# A minibinder against a DUF4364 domain-containing protein

The target was a DUF4364 domain-containing protein.

Target sequence: MAVEAAILYKLMTLYMLNKVDFSLTNATIMDFFTNNGYTDYPTVLTIISNLQEDELINVSVTSSNTSYSITPKGKEMLDFFGSKISDDIKNEIDSFLRDNRYELKQTANTTADYYKTTNGDYAVHCIVKENNAPLIELTLAVPDEGLAESMCNKWKTECQNIYEYTFKNLM

Starting binder sequence: MKVEDLNPSDLYRFALLFVILEGDDASKVKEINFLEIKENDDGTWNVIFEAIFESGEIRTYYVTVA

Predicted structure:
């Protein structure tokens, strides 16, 4: 990969992350670059890895996804060198984020993970956030790792129903 | 932020961040020497600097920014 292209892709990634006040998943970033014909998945993974190693982005890893947000250092990088991104590219990124903003924000606000507890069971920790604060947060004890993983995967589709049911029954 | 508005500490950070952006190890940079800071006719700025690394290697960086 040419150095000029690597620089551009790093800045585009930082620009994308800076345009939202929530994290973006690995898949979202990769899909933007590949669907718009910029580069391939291995190259995007290398770009993201370099940005993380240089502390320009933060990473959040759960059992269900990996997502990223920009750091203050990343914002400074973009402040100095963001003009290297053409207006056409910025408009393309802006349109992508605008057209998908609701879904992207919901994805960023809905997380689940599991961890092994001291008695050998698993804890499944599920969160839906709204306005940077928990809307609902659950921890469930589960005896089986496979079940815990499955529950984490289902949280995204079921969280709204669970919230509404819980709210209605406690109101 | 425009280059012409940068104080010396901002210029130093500008250079180190560009070293990072180029894919080099800025943690190994011992010294930054600015060779040219010049405004072009279109309002962009050319910045040329060298970084002296702990190894003794000297690398020259060329960057154009708005």
């Amino acid at each position: 990969m040419a150095v000029e292209a690597a620089i551009l892709y790093k800045l585009m990634t930082l620009y994308m992350l800076n345009k939202v006040d929530f994290s973006l998943t690995n898949a979202t970033i990769m899909d933007f670059f590949t669907n718009n014909g910029y580069t391939d998945y291995p190259t995007v993974l290398t770009i993201i890895s370099n940005l993380q190693e240089d502390e320009l982005i933060n990473v959040s890893v759960t059992s269900s996804n990996t997502s990223y947000s920009i750091t203050p250092k990343g914002k400074e990088m973009l402040d100095f060198f963001g003009s290297k991104i053409s207006d056409d590219i910025k408009n393309e990124i802006d349109s992508f984020l605008r057209d998908n903003r609701y879904e992207l924000k919901q994805t960023a606000n809905t997380t689940a993970d599991y961890y092994k507890t001291t008695n050998g069971d698993y804890a499944v920790h599920c969160i839906v956030k709204e306005n940077n604060a928990p809307l609902i947060e659950l921890t469930l004890a589960v005896p089986d790792e496979g079940l815990a993983e499955s529950m984490c995967n289902k949280w995204k589709t079921e969280c709204q129903n669970i919230y509404e049911y819980t709210f209605k029954n406690l109101m | 932020m425009k280059v012409e508005d940068l104080n010396p500490s901002d210029l130093y950070r500008f250079a180190l961040l560009f070293v990072i952006l180029e894919g080099d190890d800025a943690s190994k940079v011992k010294e930054i020497n600015f060779l040219e800071i010049k405004e072009n006719d279109d309002g962009t700025w050319n910045v040329i600097f060298e970084a002296i690394f702990e190894s003794g290697e000297i690398r020259t960086y060329y960057v154009t920014v708005a």

All structures and binding effects described here were computed rather than measured, and would need confirming by experiment.

## The binder's first helix and nearby loops

In the first trial, the F18Y/E22A change was predicted to help binding. Both positions lay in the binder's first helix. Phe18 had rested against the target's Phe81, and Tyr18 kept that contact while also reaching the target's Ile7. Glu22 had lain against Ile7, whereas Ala22 only grazed it and the target's Val3. Taking a carboxylate away from a hydrophobic patch may have helped, as may the tyrosine, but the trial did not separate them. This variant became the parent, the design on which further changes were made and against which they were judged.

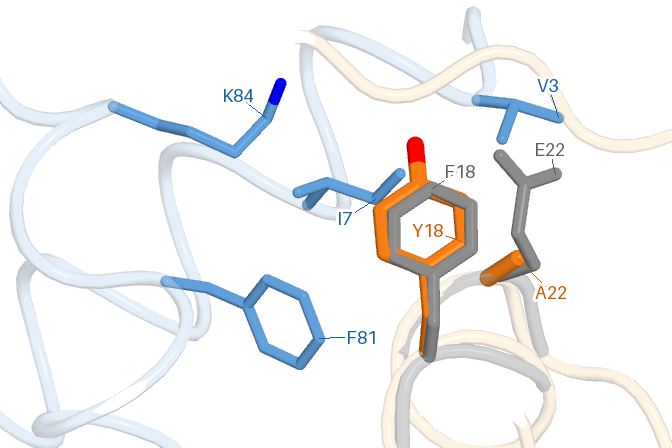
F18Y/E22A beside the target's Val3, Ile7, Phe81 and Lys84, with old side chains in gray, new ones in orange and target residues in blue. Throughout, dashed lines are the polar contacts of just the one model drawn; the text follows the consensus of the predictions, so the two can differ.

Trial 2 introduced D10I/F14W, which made the binder bind far worse in the prediction. Ile10 settled against the target's Phe80, which Asp10 had only brushed, and Trp14 met the target's Phe80 and Phe81 just as Phe14 had. Elsewhere, however, the binder's Leu6 came off Phe80 and its Val63 came off Phe81. The added bulk on the helix perhaps crowded other side chains away from these two rings. The parent was kept.

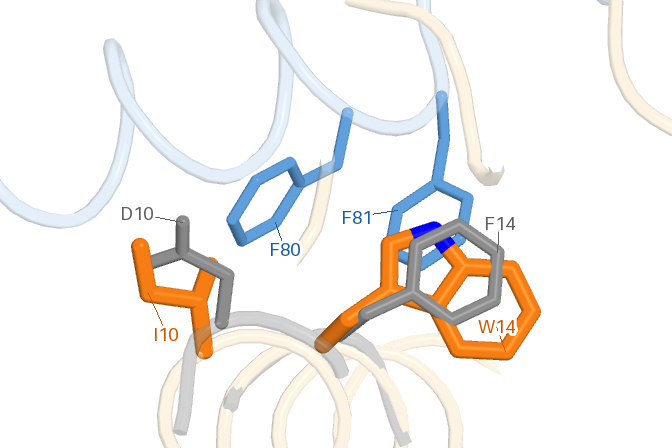
D10I/F14W with the target's Phe80 and Phe81.

As a result of S9K/S27T in trial 3, predicted affinity increased. Position 9 sat in the binder's helix and position 27 in a loop, and neither touched the target consistently before or after. The one gain was that the binder's Arg13 now lay against the target's Glu76, in addition to forming a salt bridge with it. Lysine generally suits a helix better than serine does, so an indirect effect is plausible, though the contacts did not establish a cause. Both changes were carried into the new parent.

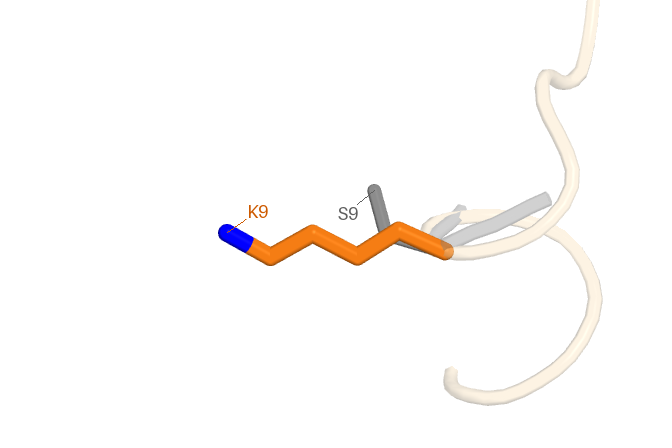
S9K on the binder, with no target residue near enough to draw.

The M1A/F14L variant of trial 4 was modelled as engaging the target much less strongly than the parent did. Ala1 preserved the main-chain hydrogen bond that Met1 made to the target's Asp79, but gave up the contact with the target's Phe80. Leu14 still touched Phe80 and its neighbour Phe81, while the binder's Val65 lost the target's Lys84. Shortening the methionine and removing an aromatic ring probably left the two phenylalanines less well covered. Neither change was retained.

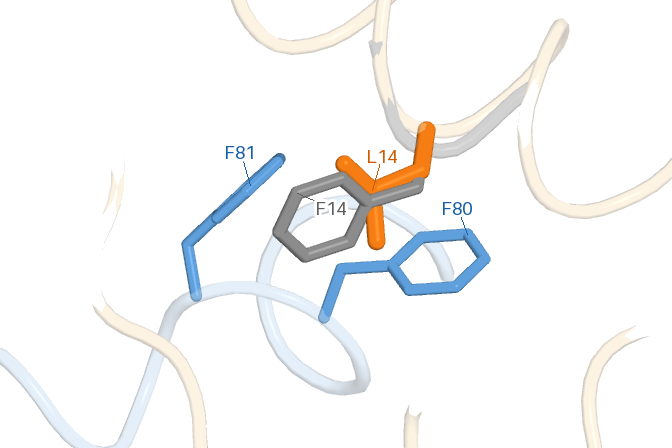
F14L beside the target's Phe80 and Phe81.

For trial 5, the calculation on K9S/Y18F suggested poorer binding, and the parent stood. Both changes restored residues of the starting binder. Ser9 stayed clear of the target as Lys9 had, and Phe18 touched the target's Ile7 and Phe81 as Tyr18 had, so the contacts did not account for the drop. Evidently the hydroxyl was not required for reaching Ile7. At least one of Lys9 and Tyr18 seemed to be contributing, but the trial could not say which.

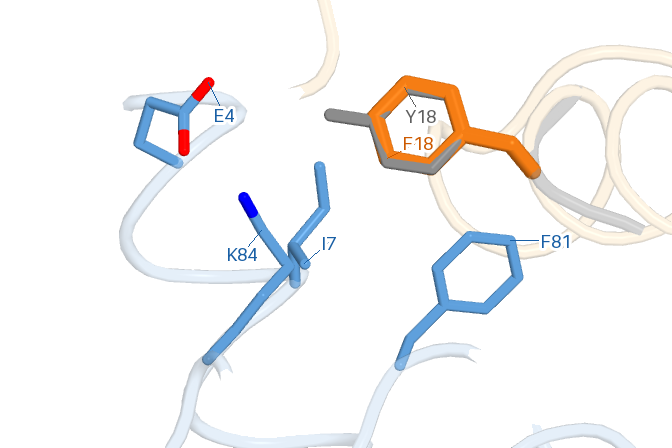
Y18F among the target's Glu4, Ile7, Phe81 and Lys84.

With R13A/Y18R in place in trial 6, predicted binding fell sharply. The binder could no longer be placed reliably on the target, leaving only the parent's contacts to reason from. Alanine at 13 could not form the salt bridge to the target's Glu76, and arginine at 18 would bring a charge to where a ring had lain against the target's Ile7 and Phe81. Either could have been costly, and both were discarded.

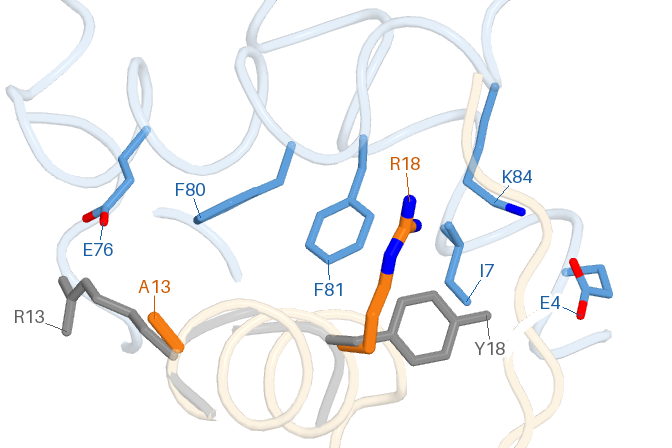
R13A/Y18R laid onto the parent's pose, with target residues including Ile7, Glu76, Phe80 and Phe81.

The M1Q/F14H change in trial 7 was predicted to hurt binding badly and was not kept. No trustworthy bound arrangement emerged. In the parent, Met1 and Phe14 both leaned on the target's Phe80, and Phe14 also on its Phe81. Glutamine and histidine are roughly comparable in size to the residues they replaced but much more polar, which suggests that filling the space beside these rings was not enough.

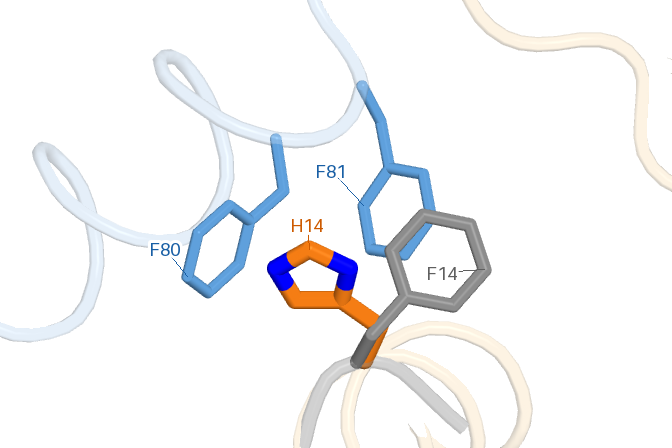
F14H with the target's Phe80 and Phe81.

In trial 8, L6A/F14V gave a binder expected to bind far worse than the parent. Ala6, in the N-terminal loop, no longer reached the target's Phe80, although Val14 still touched both Phe80 and Phe81. The rest of the interface shifted. The binder's Leu17 picked up Phe81, its Val65 picked up Phe80, and its Ala66 made a main-chain hydrogen bond to Phe80. Meanwhile the binder's Met1 and Thr64 lost their hydrogen bonds to the target's Asp79 and Lys84, and its Arg13 lost close packing with the target's Glu76. The binder seemed to have resettled around two smaller side chains without making up for them, and the parent remained.

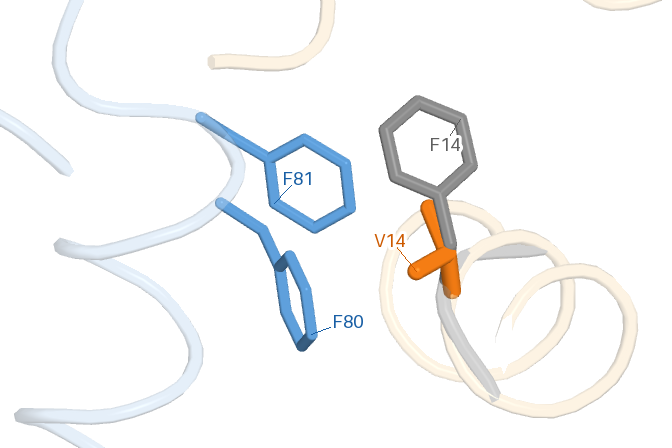
F14V next to the target's Phe80 and Phe81.

## The binder's C-terminal end and helix leucines

Trial 9 made F14Y/V65Y, and computed affinity decreased steeply as a result. Tyr14 kept the contacts with the target's Phe80 and Phe81. On the binder's third strand, Val65 had touched the target's Phe81 and Lys84, whereas Tyr65 lay against Ser83 and Lys84, and the binder's Ala66 lost its backbone hydrogen bond to that serine. The larger side chain may not have fitted the valine's place beside Phe81, though the new hydroxyl at 14 could also have mattered. The pair was dropped.

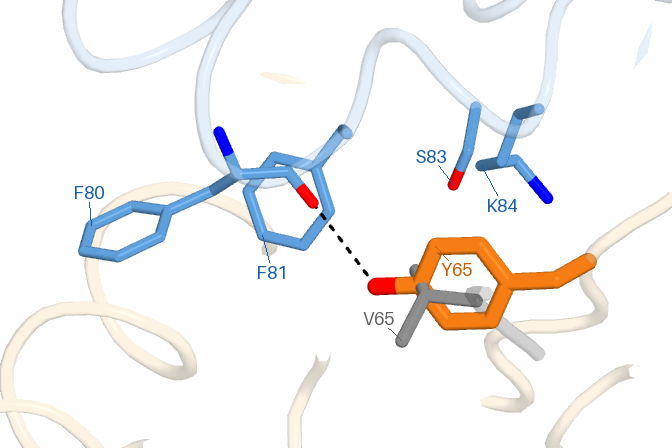
V65Y with the target's Phe80, Phe81, Ser83 and Lys84.

The L17V/L21M variant of trial 10 was predicted to engage the target far less strongly than the parent, which was retained. Its position on the target was too uncertain to interpret. The two leucines had sat a helical turn apart at the centre of the interface. Leu17 lay across the target's Lys73, Glu76, Met77 and Phe80, while Leu21 nestled among its Ile7, Lys10, Leu11, Met77 and Phe81. Both replacements were hydrophobic, so shape probably mattered: valine is shorter and less comfortable in a helix, and methionine is longer and more flexible.

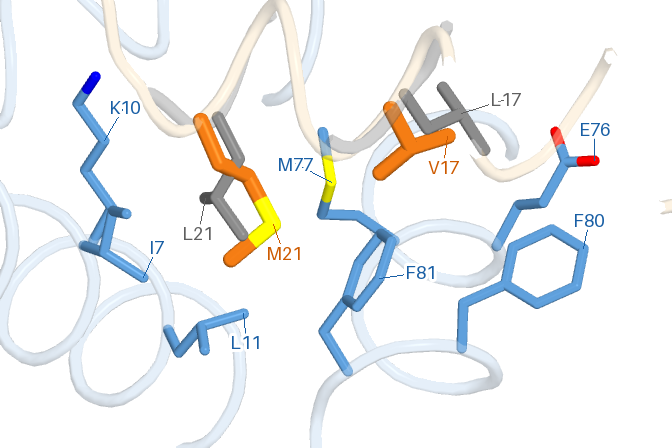
L17V/L21M laid onto the parent's pose, with the target's Ile7, Lys10, Leu11, Glu76, Met77, Phe80 and Phe81.

Modelling L6Y/A66D in trial 11 suggested much poorer binding. Tyr6 touched the target's Phe80 as Leu6 had, and the C-terminal Asp66 kept the backbone hydrogen bond to the target's Ser83 while also resting against it. The losses came at other binder residues: Met1 let go of the target's Asp79 and Phe80, and Val65 of its Lys84. The tyrosine may have displaced Met1, and the aspartate may have disturbed the end of the strand. Neither went forward.

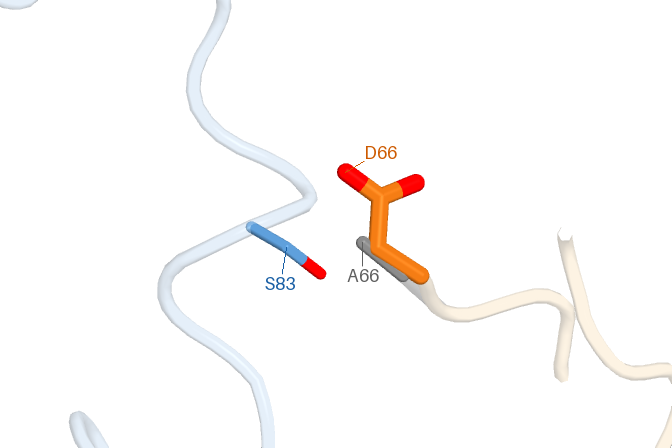
A66D beside the target's Ser83.

With L21F/T64Y in place for trial 12, expected binding fell a long way, and the parent was unchanged. The calculation gave no dependable placement. Leu21 had been surrounded by target side chains, with a backbone hydrogen bond to the target's Lys10, and a rigid phenyl ring may have been too large there. Thr64 had made a backbone hydrogen bond to the target's Lys84. Tyrosine could in principle keep such a bond, but its share in the loss remained unknown.

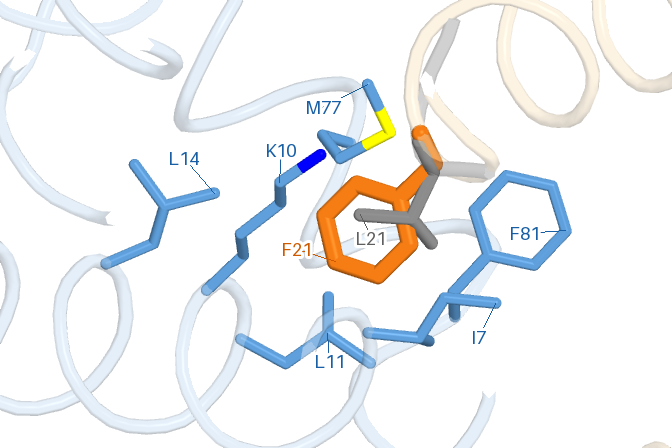
L21F laid onto the parent's pose among the target's Ile7, Lys10, Leu11, Leu14, Met77 and Phe81.

## The helix face toward the target's Ile7, Phe80 and Phe81

In trial 13, the D10Q/Y18K change severely hurt predicted binding and was set aside. There was no reliable complex from which to read new contacts. Asp10 had only skimmed the target's Phe80, whereas Tyr18 had covered its Ile7 and Phe81. As with arginine earlier, a flexible, positively charged side chain at 18 looked a poor substitute for a ring on that hydrophobic surface, although each had come with a second change.

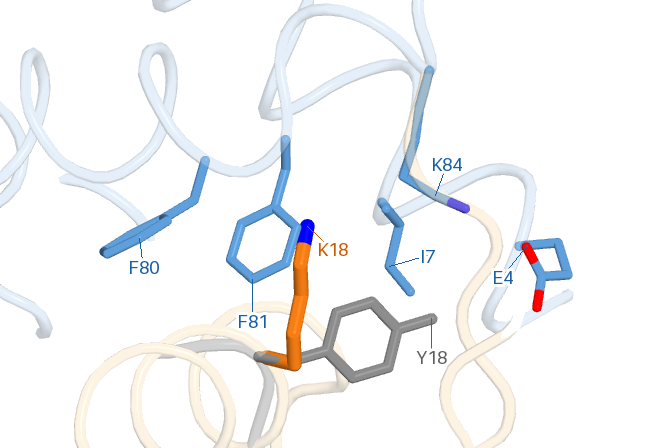
Y18K laid onto the parent's pose, with the target's Glu4, Ile7, Phe80, Phe81 and Lys84.

F14E/L21G, in trial 14, made the design a far weaker binder by prediction, and it too lacked a well-defined position on the target. Glutamate at 14 would put a negative charge against the target's Phe80 and Phe81. Glycine at 21 would empty the space between the target's Ile7, Leu11 and Met77, and tends to loosen a helix as well. Two hydrophobic anchors had probably gone at once. The parent was kept.

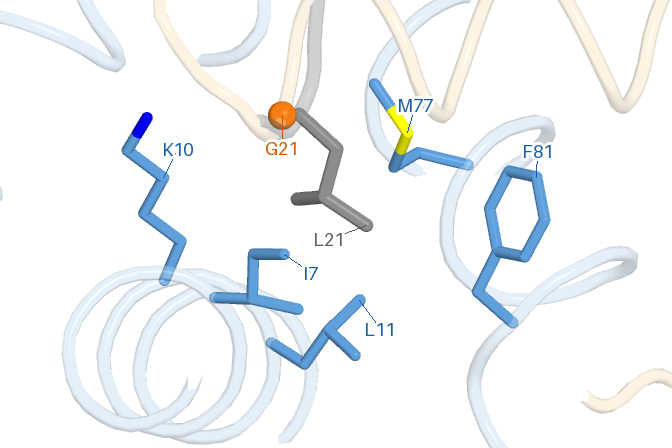
L21G laid onto the parent's pose, with the target's Ile7, Lys10, Leu11, Met77 and Phe81.

As a result of L17R/A22S in trial 15, modelled affinity decreased greatly, and the variant was rejected. How it would sit on the target was unresolved. Arginine at 17 might in principle pair with the target's Glu76, but it would also have to occupy the leucine's place against Met77 and Phe80, close to the positive Lys73. That seems a likelier source of trouble than serine at 22, where alanine had only brushed the target's Val3 and Ile7, but the two were not tested apart.

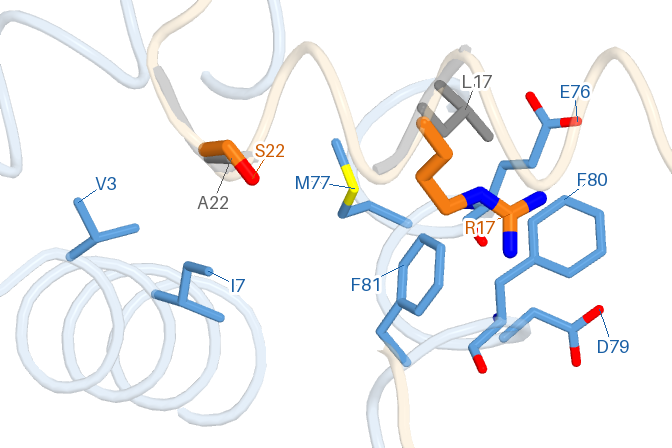
L17R/A22S laid onto the parent's pose, with target residues including Val3, Ile7, Glu76, Met77 and Phe80.

The A22E/A66Q variant of trial 16 was computed to engage the target much more weakly than the parent did. The restored Glu22 lay against the target's Ile7 again, and the binder's Tyr18 lost its own contact with that residue. Gln66 rested on the target's Ser83 without the backbone hydrogen bond that Ala66 had made, and the binder's Val65 came away from the target's Lys84. Glutamate may have competed with the ring for Ile7, which would fit the first trial, but the altered C-terminus could equally have contributed. Both changes were left behind.

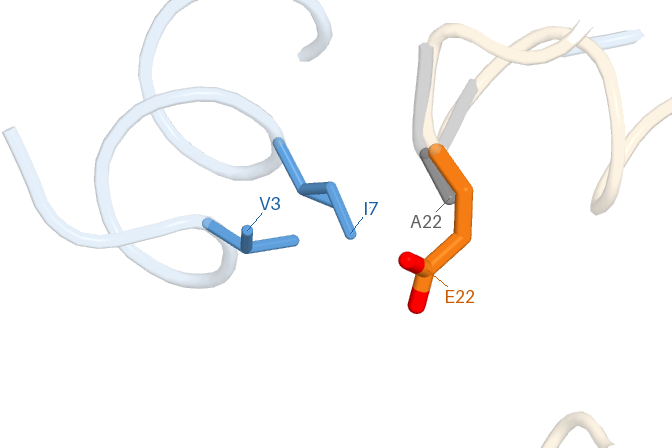
A22E beside the target's Val3 and Ile7.

## The binder's helix flanks and strands

For trial 17, the calculation on L11R/R59I suggested better binding. Neither position 11 in the binder's helix nor position 59 in its third strand made lasting contact with the target, with the old side chain or the new. The binder even lost the main-chain hydrogen bond from Met1 to the target's Asp79, and the contact from Val65 to the target's Lys84. The contacts therefore did not explain the gain. Arginine suits helices and isoleucine suits strands, so a steadier fold is one possibility. This variant became the parent.

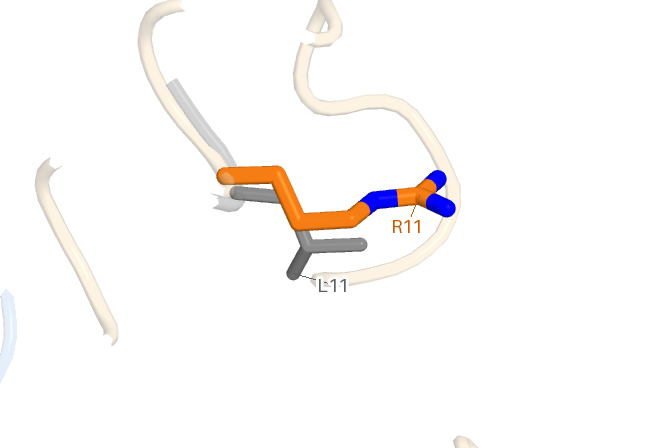
L11R on the binder, with no target residue close enough to show.

With I20T/W45F in place in trial 18, predicted binding stayed about level, and the parent was not replaced. Thr20 touched the target's Asp54 and Met77 as Ile20 had. Position 45, in the binder's second strand, stayed out of the interface, and the binder's Met1 slipped off the target's Phe80. Threonine keeps the branched shape of isoleucine, and a site bordered by an aspartate may accept its hydroxyl more readily than a wholly hydrophobic one would.

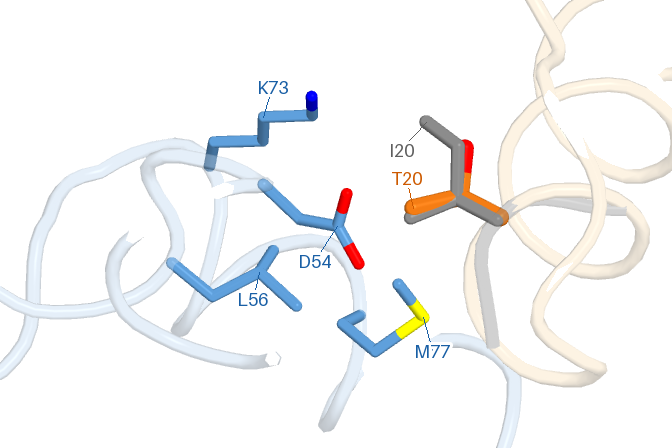
I20T with the target's Asp54, Leu56, Lys73 and Met77.

## The interface as a whole

The best design was the one from trial 17, carrying S9K/L11R/F18Y/E22A/S27T/R59I. It was predicted to bind far better than the starting binder, and its interface was modelled with confidence.

Final binder sequence: MKVEDLNPKDRYRFALLYVILAGDDATKVKEINFLEIKENDDGTWNVIFEAIFESGEIITYYVTVA

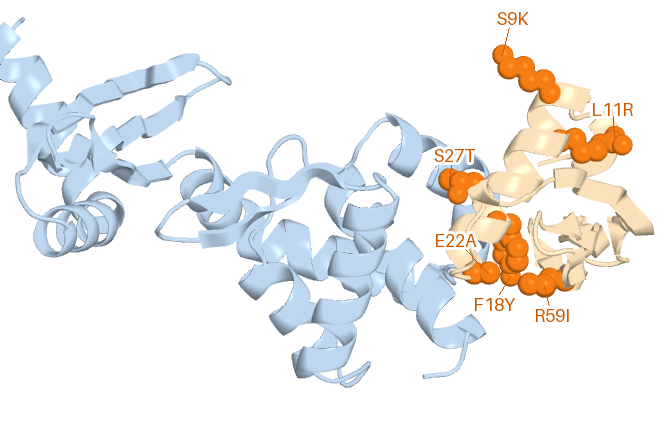
The final complex, with the target in pale blue, the binder in pale orange and side chains that differ from the start as orange spheres.

The predictions favored a binder that enclosed the target's Phe80 and Phe81 in closely fitting hydrophobic side chains. On the binder's helix, that meant phenylalanine at 14 against both rings, leucine at 17 over the target's Met77 and Phe80, and leucine at 21 among its Ile7, Leu11, Met77 and Phe81. They also favored an aromatic residue at 18, tyrosine in the best design, together with a small alanine at 22 near Ile7. At the edges, the binder's Arg13 paired with the target's Glu76, and position 20 appeared to accept isoleucine or threonine.

The binder's two ends completed the enclosure. Met1 and Leu6 covered the target's Phe80, Val63 and Val65 covered its Phe81, and Thr64 and Ala66 made backbone hydrogen bonds to its Lys84 and Ser83.

The predictions disfavored variants that put charge at binder positions 14, 17 or 18, reshaped 14, 17 or 21 even conservatively, or enlarged residues 64 to 66. Every trial paired two changes, so these preferences are inferences about the individual positions. Overall, the predictions favored preserving the hydrophobic core and adjusting its rim and the residues outside the interface, where four of the six retained changes lay.